The target was a YecH family protein from Photobacterium sanguinicancri.

Target sequence: MTESVHAHNVLNMLLEDGADFTLASLRQAVVTQFGDDVRFYTCSQQGLTFDALLAFLLDRRKVIQDGDKITANRDRMCSH

Starting antibody Fv, numbered sequentially along each chain: VH: QVQLVQSGAEVKKPGSSVKVSCKASGGSIRDGAVSWVRQAPGQGLEWMGGIFPFLDILNYAQKFQGRVTITADESTSTAYMELSSLRSEDTAVYYCARSNPGQYGFFAIWGQGTMVTVSS VL: DIQMTQSPSTLSASVGDRVTITCRASRDIEEGLAWYQQKPGKAPKLLIYLADELESGVPSRFSGSGSGTEFTLTISSLQPDDFATYYCQQSFDLSGLTFGGGTKVEIK

Modelled complex:
Amino acid sequence: MTESVHAHNVLNMLLEDGADFTLASLRQAVVTQFGDDVRFYTCSQQGLTFDALLAFLLDRRKVIQDGDKITANRDRMCSH
Amino acid sequence: QVQLVQSGAEVKKPGSSVKVSCKASGGSIRDGAVSWVRQAPGQGLEWMGGIFPFLDILNYAQKFQGRVTITADESTSTAYMELSSLRSEDTAVYYCARSNPGQYGFFAIWGQGTMVTVSS
Amino acid sequence: DIQMTQSPSTLSASVGDRVTITCRASRDIEEGLAWYQQKPGKAPKLLIYLADELESGVPSRFSGSGSGTEFTLTISSLQPDDFATYYCQQSFDLSGLTFGGGTKVEIK
Repeated sequence: MTESVHAHNVLNMLLEDGADFTLASLRQAVVTQFGDDVRFYTCSQQGLTFDALLAFLLDRRKVIQDGDKITANRDRMCSH
Repeated sequence: QVQLVQSGAEVKKPGSSVKVSCKASGGSIRDGAVSWVRQAPGQGLEWMGGIFPFLDILNYAQKFQGRVTITADESTSTAYMELSSLRSEDTAVYYCARSNPGQYGFFAIWGQGTMVTVSS
Repeated sequence: DIQMTQSPSTLSASVGDRVTITCRASRDIEEGLAWYQQKPGKAPKLLIYLADELESGVPSRFSGSGSGTEFTLTISSLQPDDFATYYCQQSFDLSGLTFGGGTKVEIK
């Protein structure tokens, strides 16, 4: 894959009705949908691995870790 | 409450290496990134690199690329930083620091610091 | 690397003063900024993360503001315990974290 994937695709996966992800199941879903060499971009960053993207999203509180569970933080999605 | 306890002060000759340990008690090092930050006498803070085993992240600051090795042993809850090819300007206090659970770049917990003196 | 420029480098103030310290990033870092306090011989202490979020246990006289490239740390009424050196740090680029040069707040 030579194209980068926008980070919002991962957020959309987390926002779907009935989403129930751990880190492992989210990583597998990302690999299944985008390939194991996928890279992500945001408005301000490029070339992120999935793990680097997730760390960035966690630090921005756009994504929340609760034990093994990974969920979207809807309050931070619409901060504009 | 997690505490970070570092190994003791070291005096080293130029050209040698130093390995500083950072043991977490009261929690797992898996829950947050462990970074290494140094401070030369009278100077500011300088990030050297960090490891976060939960996400398989290992990053080194460009300045230290090739000289620094950061590892973690989850079974002993201990992180390590090894700096090779030591020079006199590497004389500094070396801190380990980690984030609160679920964060990576905001260092809420710090070790007590390890003084490394490089002198001939 | 993202350069972080703090000003002033040294600030003299009296107990009760409102103190403002600024931090400028060389590029847009959104809200990816932390503030630390450090006293001589001690490790840094996290005060503020995500530009304006107060760390648990930090007195409410500390506040942070800003986004993008311009950030401030404000102490609304300086206390004797607040004489220290303050550092900003960007966490926008987790592959290359950087600190500002520090601001020493001294007693007038």

All structures and binding changes described here were predicted by computation, and none was measured.

## Light-chain F92D

The first mutation was F92D in light-chain CDR-L3, where the phenylalanine had rested against target S44, Q45 and F56 and made a backbone hydrogen bond to Q45. The variant's predicted grip on the target tightened, and it replaced the starting design as the baseline.

The aspartate hydrogen-bonded to target S44 and Q45 and formed a salt bridge with R60, suggesting that this polar patch suited a carboxylate better than a ring. Light-chain L94 took up contact with target F56, while light-chain S91 and heavy-chain Q103 gained hydrogen bonds to target D59. Heavy-chain Y104 lost its packing against target A55 and L58.

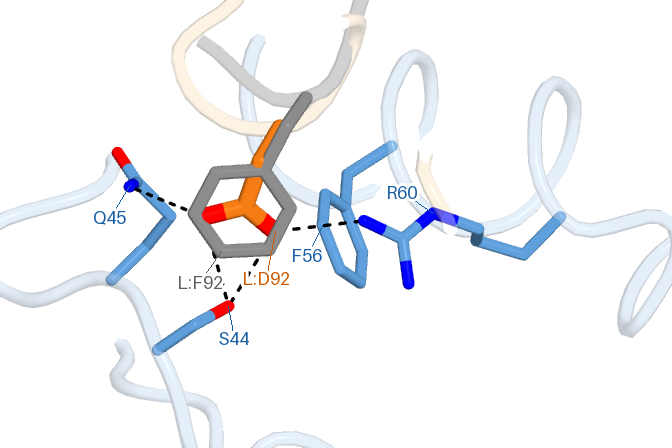
Light-chain F92D, with the old side chain in gray, the new one in orange, and target S44, Q45, F56 and R60 in blue. In every panel, a dashed line is a polar contact in that particular model; only those that persist from model to model count as bonds in the text.

## Heavy-chain P101T

P101T replaced a proline in heavy-chain CDR-H3 that had no lasting contact with the target. Under this mutation, the modelled interface became stronger, and the threonine was carried forward.

The new residue made a backbone hydrogen bond to target R61. Proline lacks an amide hydrogen and restricts the main chain, so the gain may have owed more to removing proline than to adding threonine.

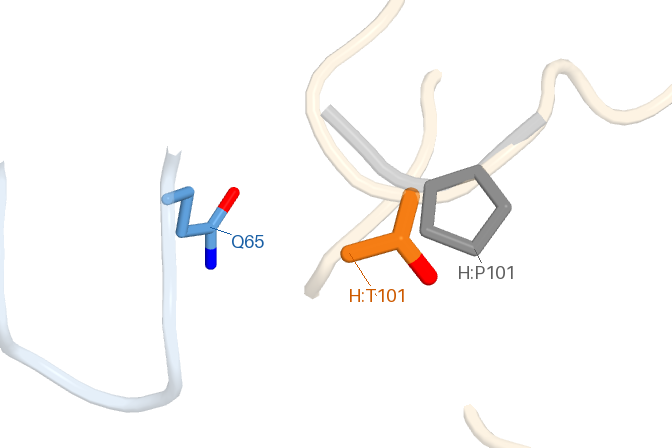
Heavy-chain P101T, shown with target Q65.

## Light-chain E53D

E53D shortened an acidic residue in light-chain CDR-L2 that formed a salt bridge with target R76. The variant was predicted to bind about as strongly as the baseline and was not kept. Aspartate preserved the bridge, so either length apparently served.

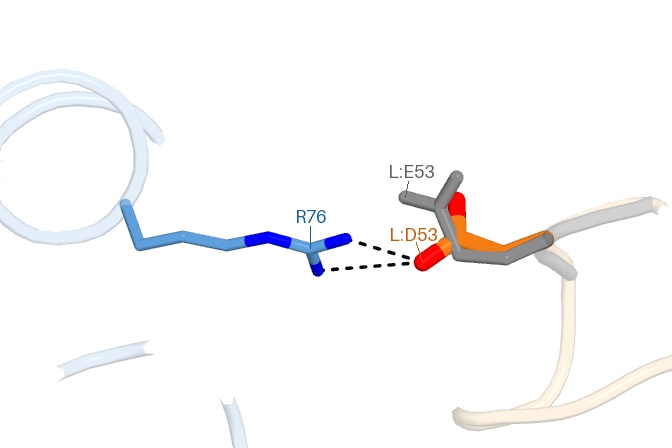
Light-chain E53D, shown with target R76.

## Light-chain L50Y

In light-chain CDR-L2, L50Y replaced a leucine that lay against target R60 and R61. After this mutation, the computed affinity was far lower, and leucine stayed.

Tyrosine contacted target R60 and R76 and hydrogen-bonded to the R60 backbone, but no longer rested on R61. Light-chain E31 lost its packing against target R60, and hydrogen bonds from heavy-chain D31 to target Q65 and heavy-chain Q103 to target D59 disappeared. The larger ring probably disturbed the fit well beyond its own site.

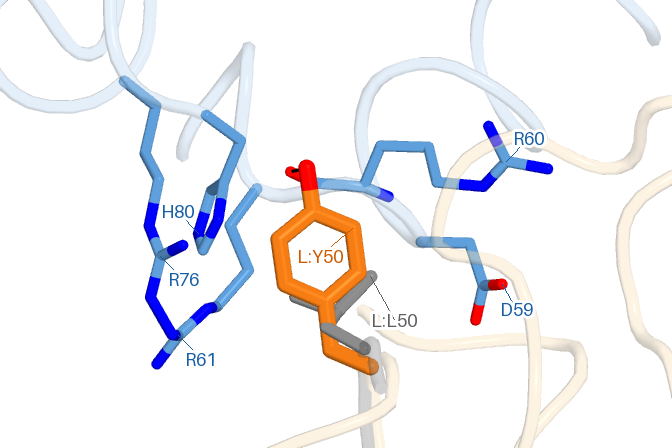
Light-chain L50Y, shown with target D59, R60, R61, R76 and H80.

## Heavy-chain G105R

G105R placed arginine in heavy-chain CDR-H3, where the glycine backbone hydrogen-bonded to target D59. Calculations indicated that the mutation disfavored complex formation, and it was set aside.

The backbone bond survived, but arginine formed no salt bridge with target D59, which lost its hydrogen bonds to heavy-chain Q103 and light-chain S91. Making room for a side chain may have distorted this network.

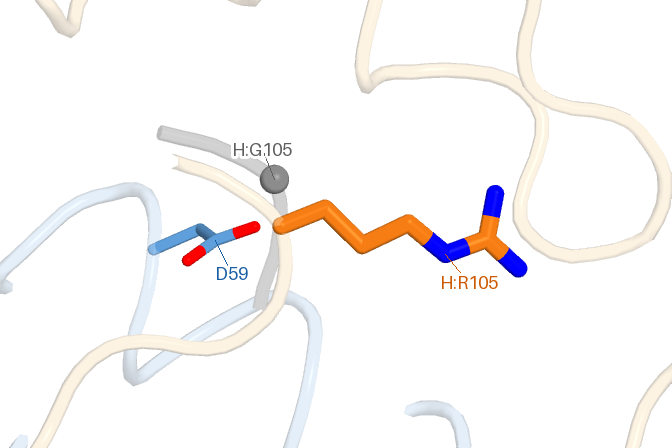
Heavy-chain G105R, shown with target D59.

## Heavy-chain D31N

D31N removed the charge from a residue in heavy-chain CDR-H1 that hydrogen-bonded to target Q65. When this change was made, predicted binding stayed roughly level, and the baseline stood. Asparagine also bonded to target Q65, suggesting that the contact did not need a charge.

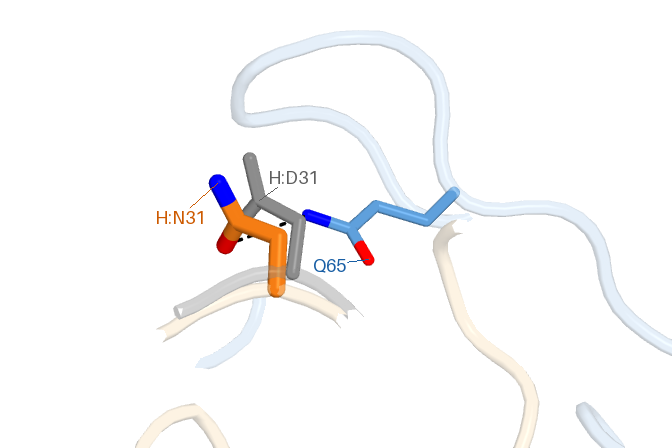
Heavy-chain D31N, shown with target Q65.

## Heavy-chain D31Y

D31Y exchanged the same heavy-chain aspartate, the partner of target Q65, for an aromatic residue. The variant's modelled grip neither tightened nor loosened appreciably, and aspartate was retained.

Tyrosine lay against target Q65 and G67 and hydrogen-bonded to D68. Heavy-chain F54 also reached target D68, and heavy-chain G102 gained a backbone hydrogen bond to target Q65. The contacts did not explain why these additions brought no benefit.

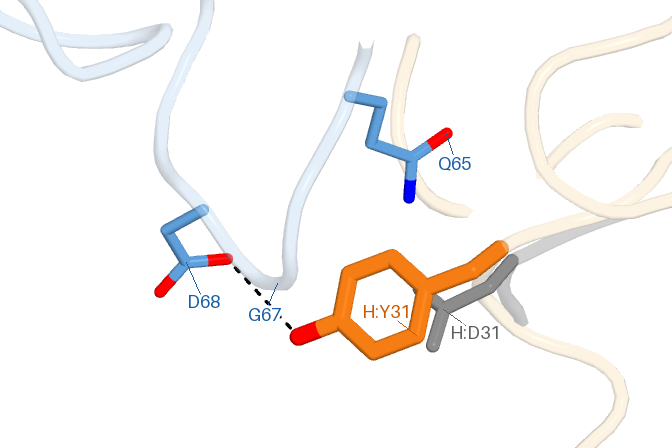
Heavy-chain D31Y, shown with target Q65, G67 and D68.

## Heavy-chain G105K

G105K introduced lysine at the heavy-chain glycine whose backbone bonded to target D59. Under this mutation, the predicted interface became much weaker, and glycine stayed.

Lysine kept the backbone bond without forming a salt bridge. Light-chain I29, S91 and L94 lost contacts with target R60, D59 and A55, respectively, and new contacts elsewhere with target L58 and S44 evidently did not compensate. As with arginine, the loop probably could not accommodate a side chain without shifting.

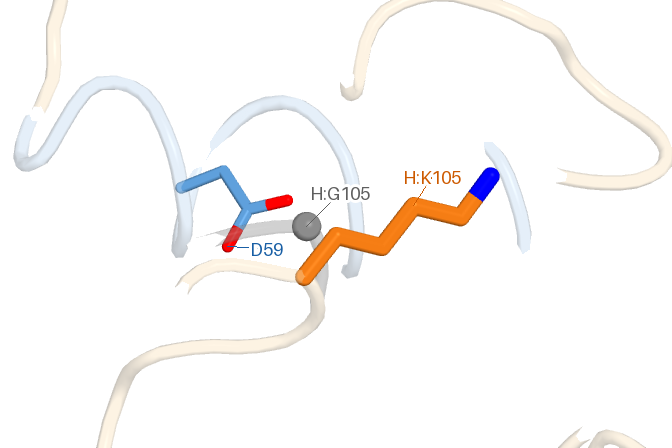
Heavy-chain G105K, shown with target D59.

## Light-chain S91Y

In light-chain CDR-L3, S91Y replaced a serine that hydrogen-bonded to target D59. The variant was predicted to bind more strongly than the baseline and took its place.

Tyrosine packed against target D59, and heavy-chain G102 gained a backbone hydrogen bond to target Q65. The serine's bond was gone, as were those from heavy-chain D31, heavy-chain Q103 and light-chain I29 to target Q65, D59 and R60, respectively. Filling space beside target D59 may have been worth more than these polar contacts.

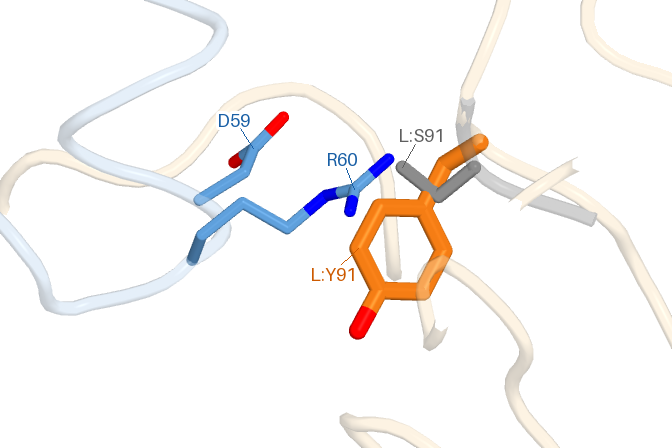
Light-chain S91Y, shown with target D59 and R60.

## Light-chain E53D alongside Y91

Light-chain E53D was tested on the updated baseline, where the glutamate still paired with target R76. After the mutation, the computed affinity was about the same, and glutamate remained.

This time aspartate only grazed target R76, while light-chain E30 gained hydrogen bonds to target S44. Either the salt bridge contributed little or the new bonds offset its loss.

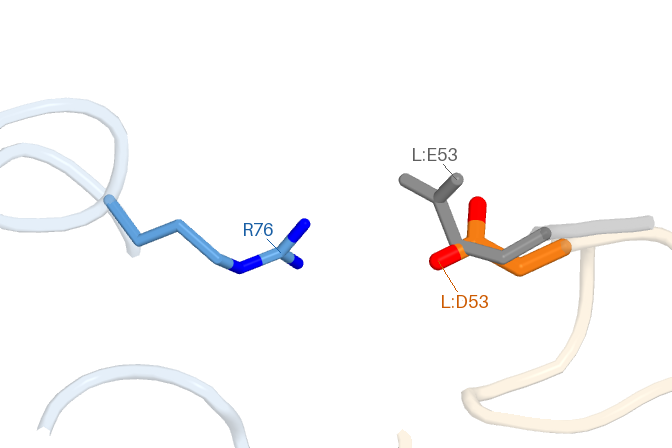
Light-chain E53D, shown with target R76.

## Heavy-chain Y104Q

Y104Q removed an aromatic ring from heavy-chain CDR-H3, at a residue whose only steady target contact was a backbone hydrogen bond to D59. Calculations indicated that the mutation strongly disfavored complex formation, so tyrosine was kept.

Glutamine preserved the backbone bond, while light-chain E30 traded its salt bridge with target R60 for hydrogen bonds to target S44. The direct contacts did not explain so large a penalty. The ring may have supported the shape of the loop or its packing within the antibody.

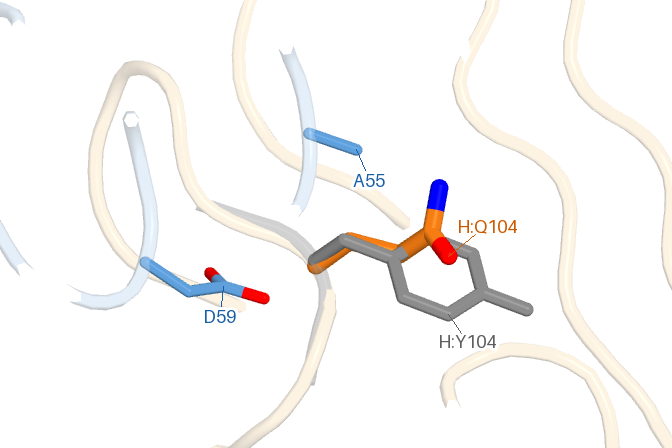
Heavy-chain Y104Q, shown with target A55 and D59.

## Light-chain E31D

E31D shortened a glutamate in light-chain CDR-L1 that both lay against target R60 and formed a salt bridge with it. With this change, predicted binding hardly moved, and the baseline stood. Aspartate lost the packing but kept the bridge, which was probably the more useful interaction.

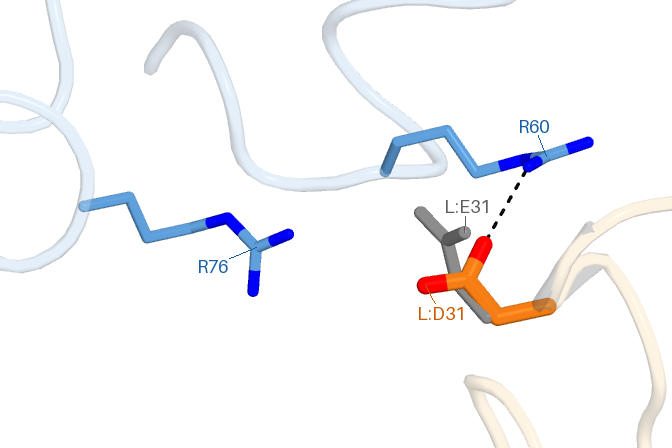
Light-chain E31D, shown with target R60 and R76.

## Heavy-chain T101N

T101N replaced the threonine in heavy-chain CDR-H3, which by now only brushed target Q65. The variant's predicted grip was essentially unchanged, and threonine stayed. Asparagine made similarly faint contact, consistent with the idea that the earlier gain here came from removing proline.

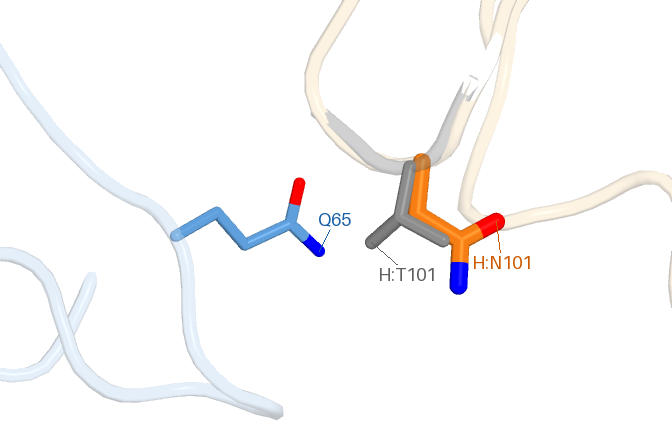
Heavy-chain T101N, shown with target Q65.

## Heavy-chain G105S

G105S added a small polar side chain where the heavy-chain backbone bonded to target D59. Under this mutation, the modelled interface became weaker, and the variant was dropped.

Serine kept that bond and added a side-chain hydrogen bond to target D59, but heavy-chain G102 lost its bond to target Q65. Since serine, arginine and lysine all fared worse, the position probably relied on glycine's minimal size or unusual backbone freedom.

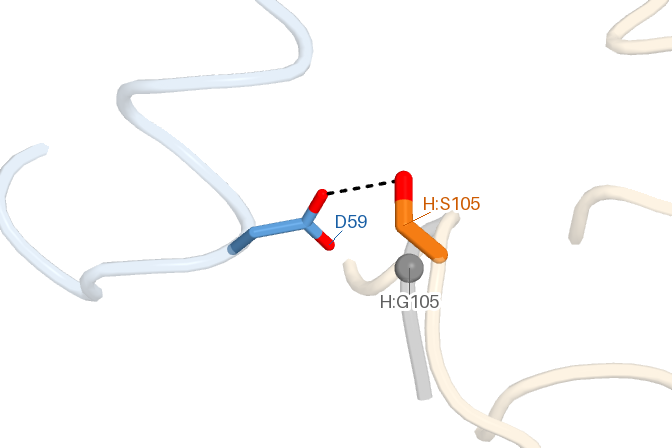
Heavy-chain G105S, shown with target D59.

## Light-chain D93E

D93E lengthened an acidic residue in light-chain CDR-L3 that had marginal contact with target Q45. The variant was expected to bind about as well as the baseline and was not adopted.

Glutamate likewise skimmed target Q45, although neighboring light-chain D92 gained a backbone hydrogen bond to it. The side chain seemed too peripheral for its length to matter.

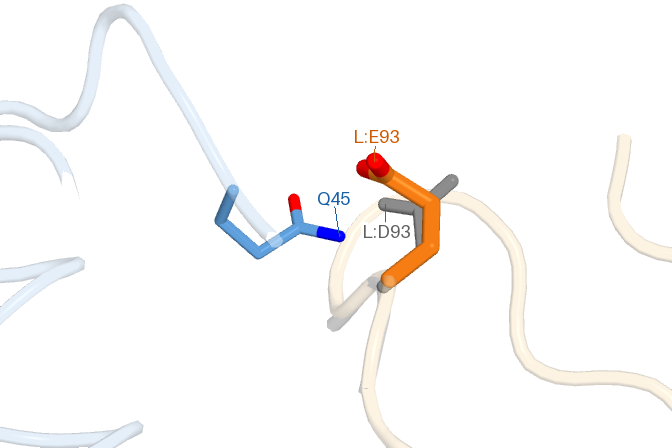
Light-chain D93E, shown with target Q45.

## Heavy-chain D31N alongside light-chain Y91

Heavy-chain D31N was repeated on a baseline in which the aspartate scarcely reached target Q65. After the mutation, the computed affinity was much the same, and aspartate remained. Asparagine restored the hydrogen bond to target Q65, which suggested that this bond was worth little.

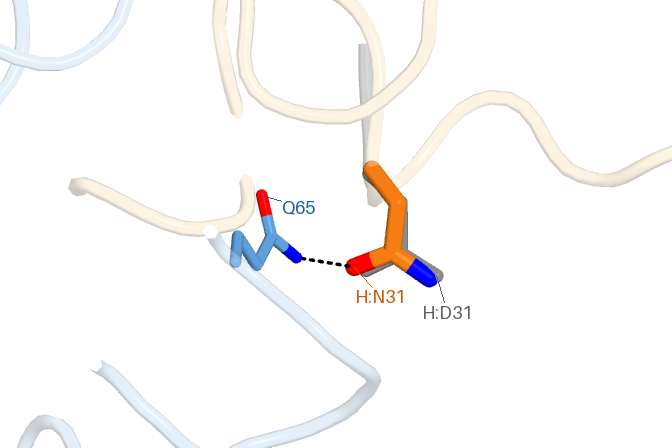
Heavy-chain D31N, shown with target Q65.

## What the predictions favored

The best design combined light-chain F92D and S91Y with heavy-chain P101T. It was predicted to bind far better than the starting design, with moderate confidence in the modelled interface.

Final sequence: VH: QVQLVQSGAEVKKPGSSVKVSCKASGGSIRDGAVSWVRQAPGQGLEWMGGIFPFLDILNYAQKFQGRVTITADESTSTAYMELSSLRSEDTAVYYCARSNTGQYGFFAIWGQGTMVTVSS VL: DIQMTQSPSTLSASVGDRVTITCRASRDIEEGLAWYQQKPGKAPKLLIYLADELESGVPSRFSGSGSGTEFTLTISSLQPDDFATYYCQQYDDLSGLTFGGGTKVEIK

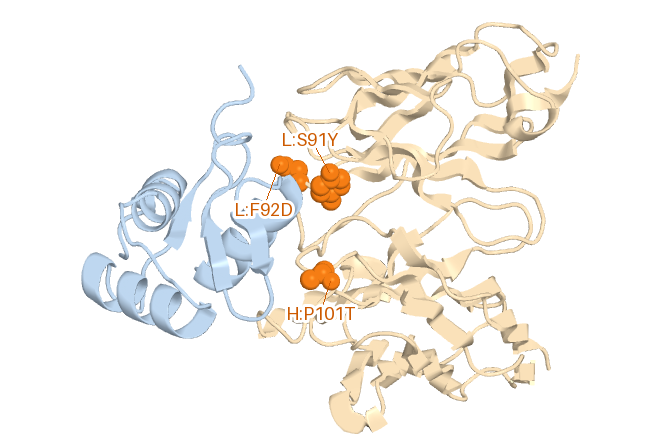
The whole final complex, with the target in pale blue, the binder in pale orange, and side chains that differ from the start as orange spheres.

The modelled interface centered on target D59, R60 and R61. Around R60, the predictions favored acidic side chains: light-chain E30, E31 and D92 all formed salt bridges with it, and D92 also bonded to target S44 and Q45. Target D59 was best served by backbone hydrogen bonds from heavy-chain Y104 and G105 and by the rings of heavy-chain F106 and light-chain Y91. The heavy-chain loop did best with tyrosine at 104, glycine at 105, and threonine or asparagine in place of proline at 101.

Light-chain Y49 and L50 lay against target R61, while heavy-chain F54 and L55 and light-chain L94 covered nonpolar target residues including L23, L54, A55, F56 and I70. Of these binder positions, only light-chain L50 was varied.

The predictions argued against tyrosine at light-chain 50, removing the ring at heavy-chain 104, and adding a side chain at heavy-chain 105, even one chemically complementary to target D59. Extra contacts at heavy-chain 31 and changes of acid length at light-chain 31, 53 or 93 offered no clear predicted gain.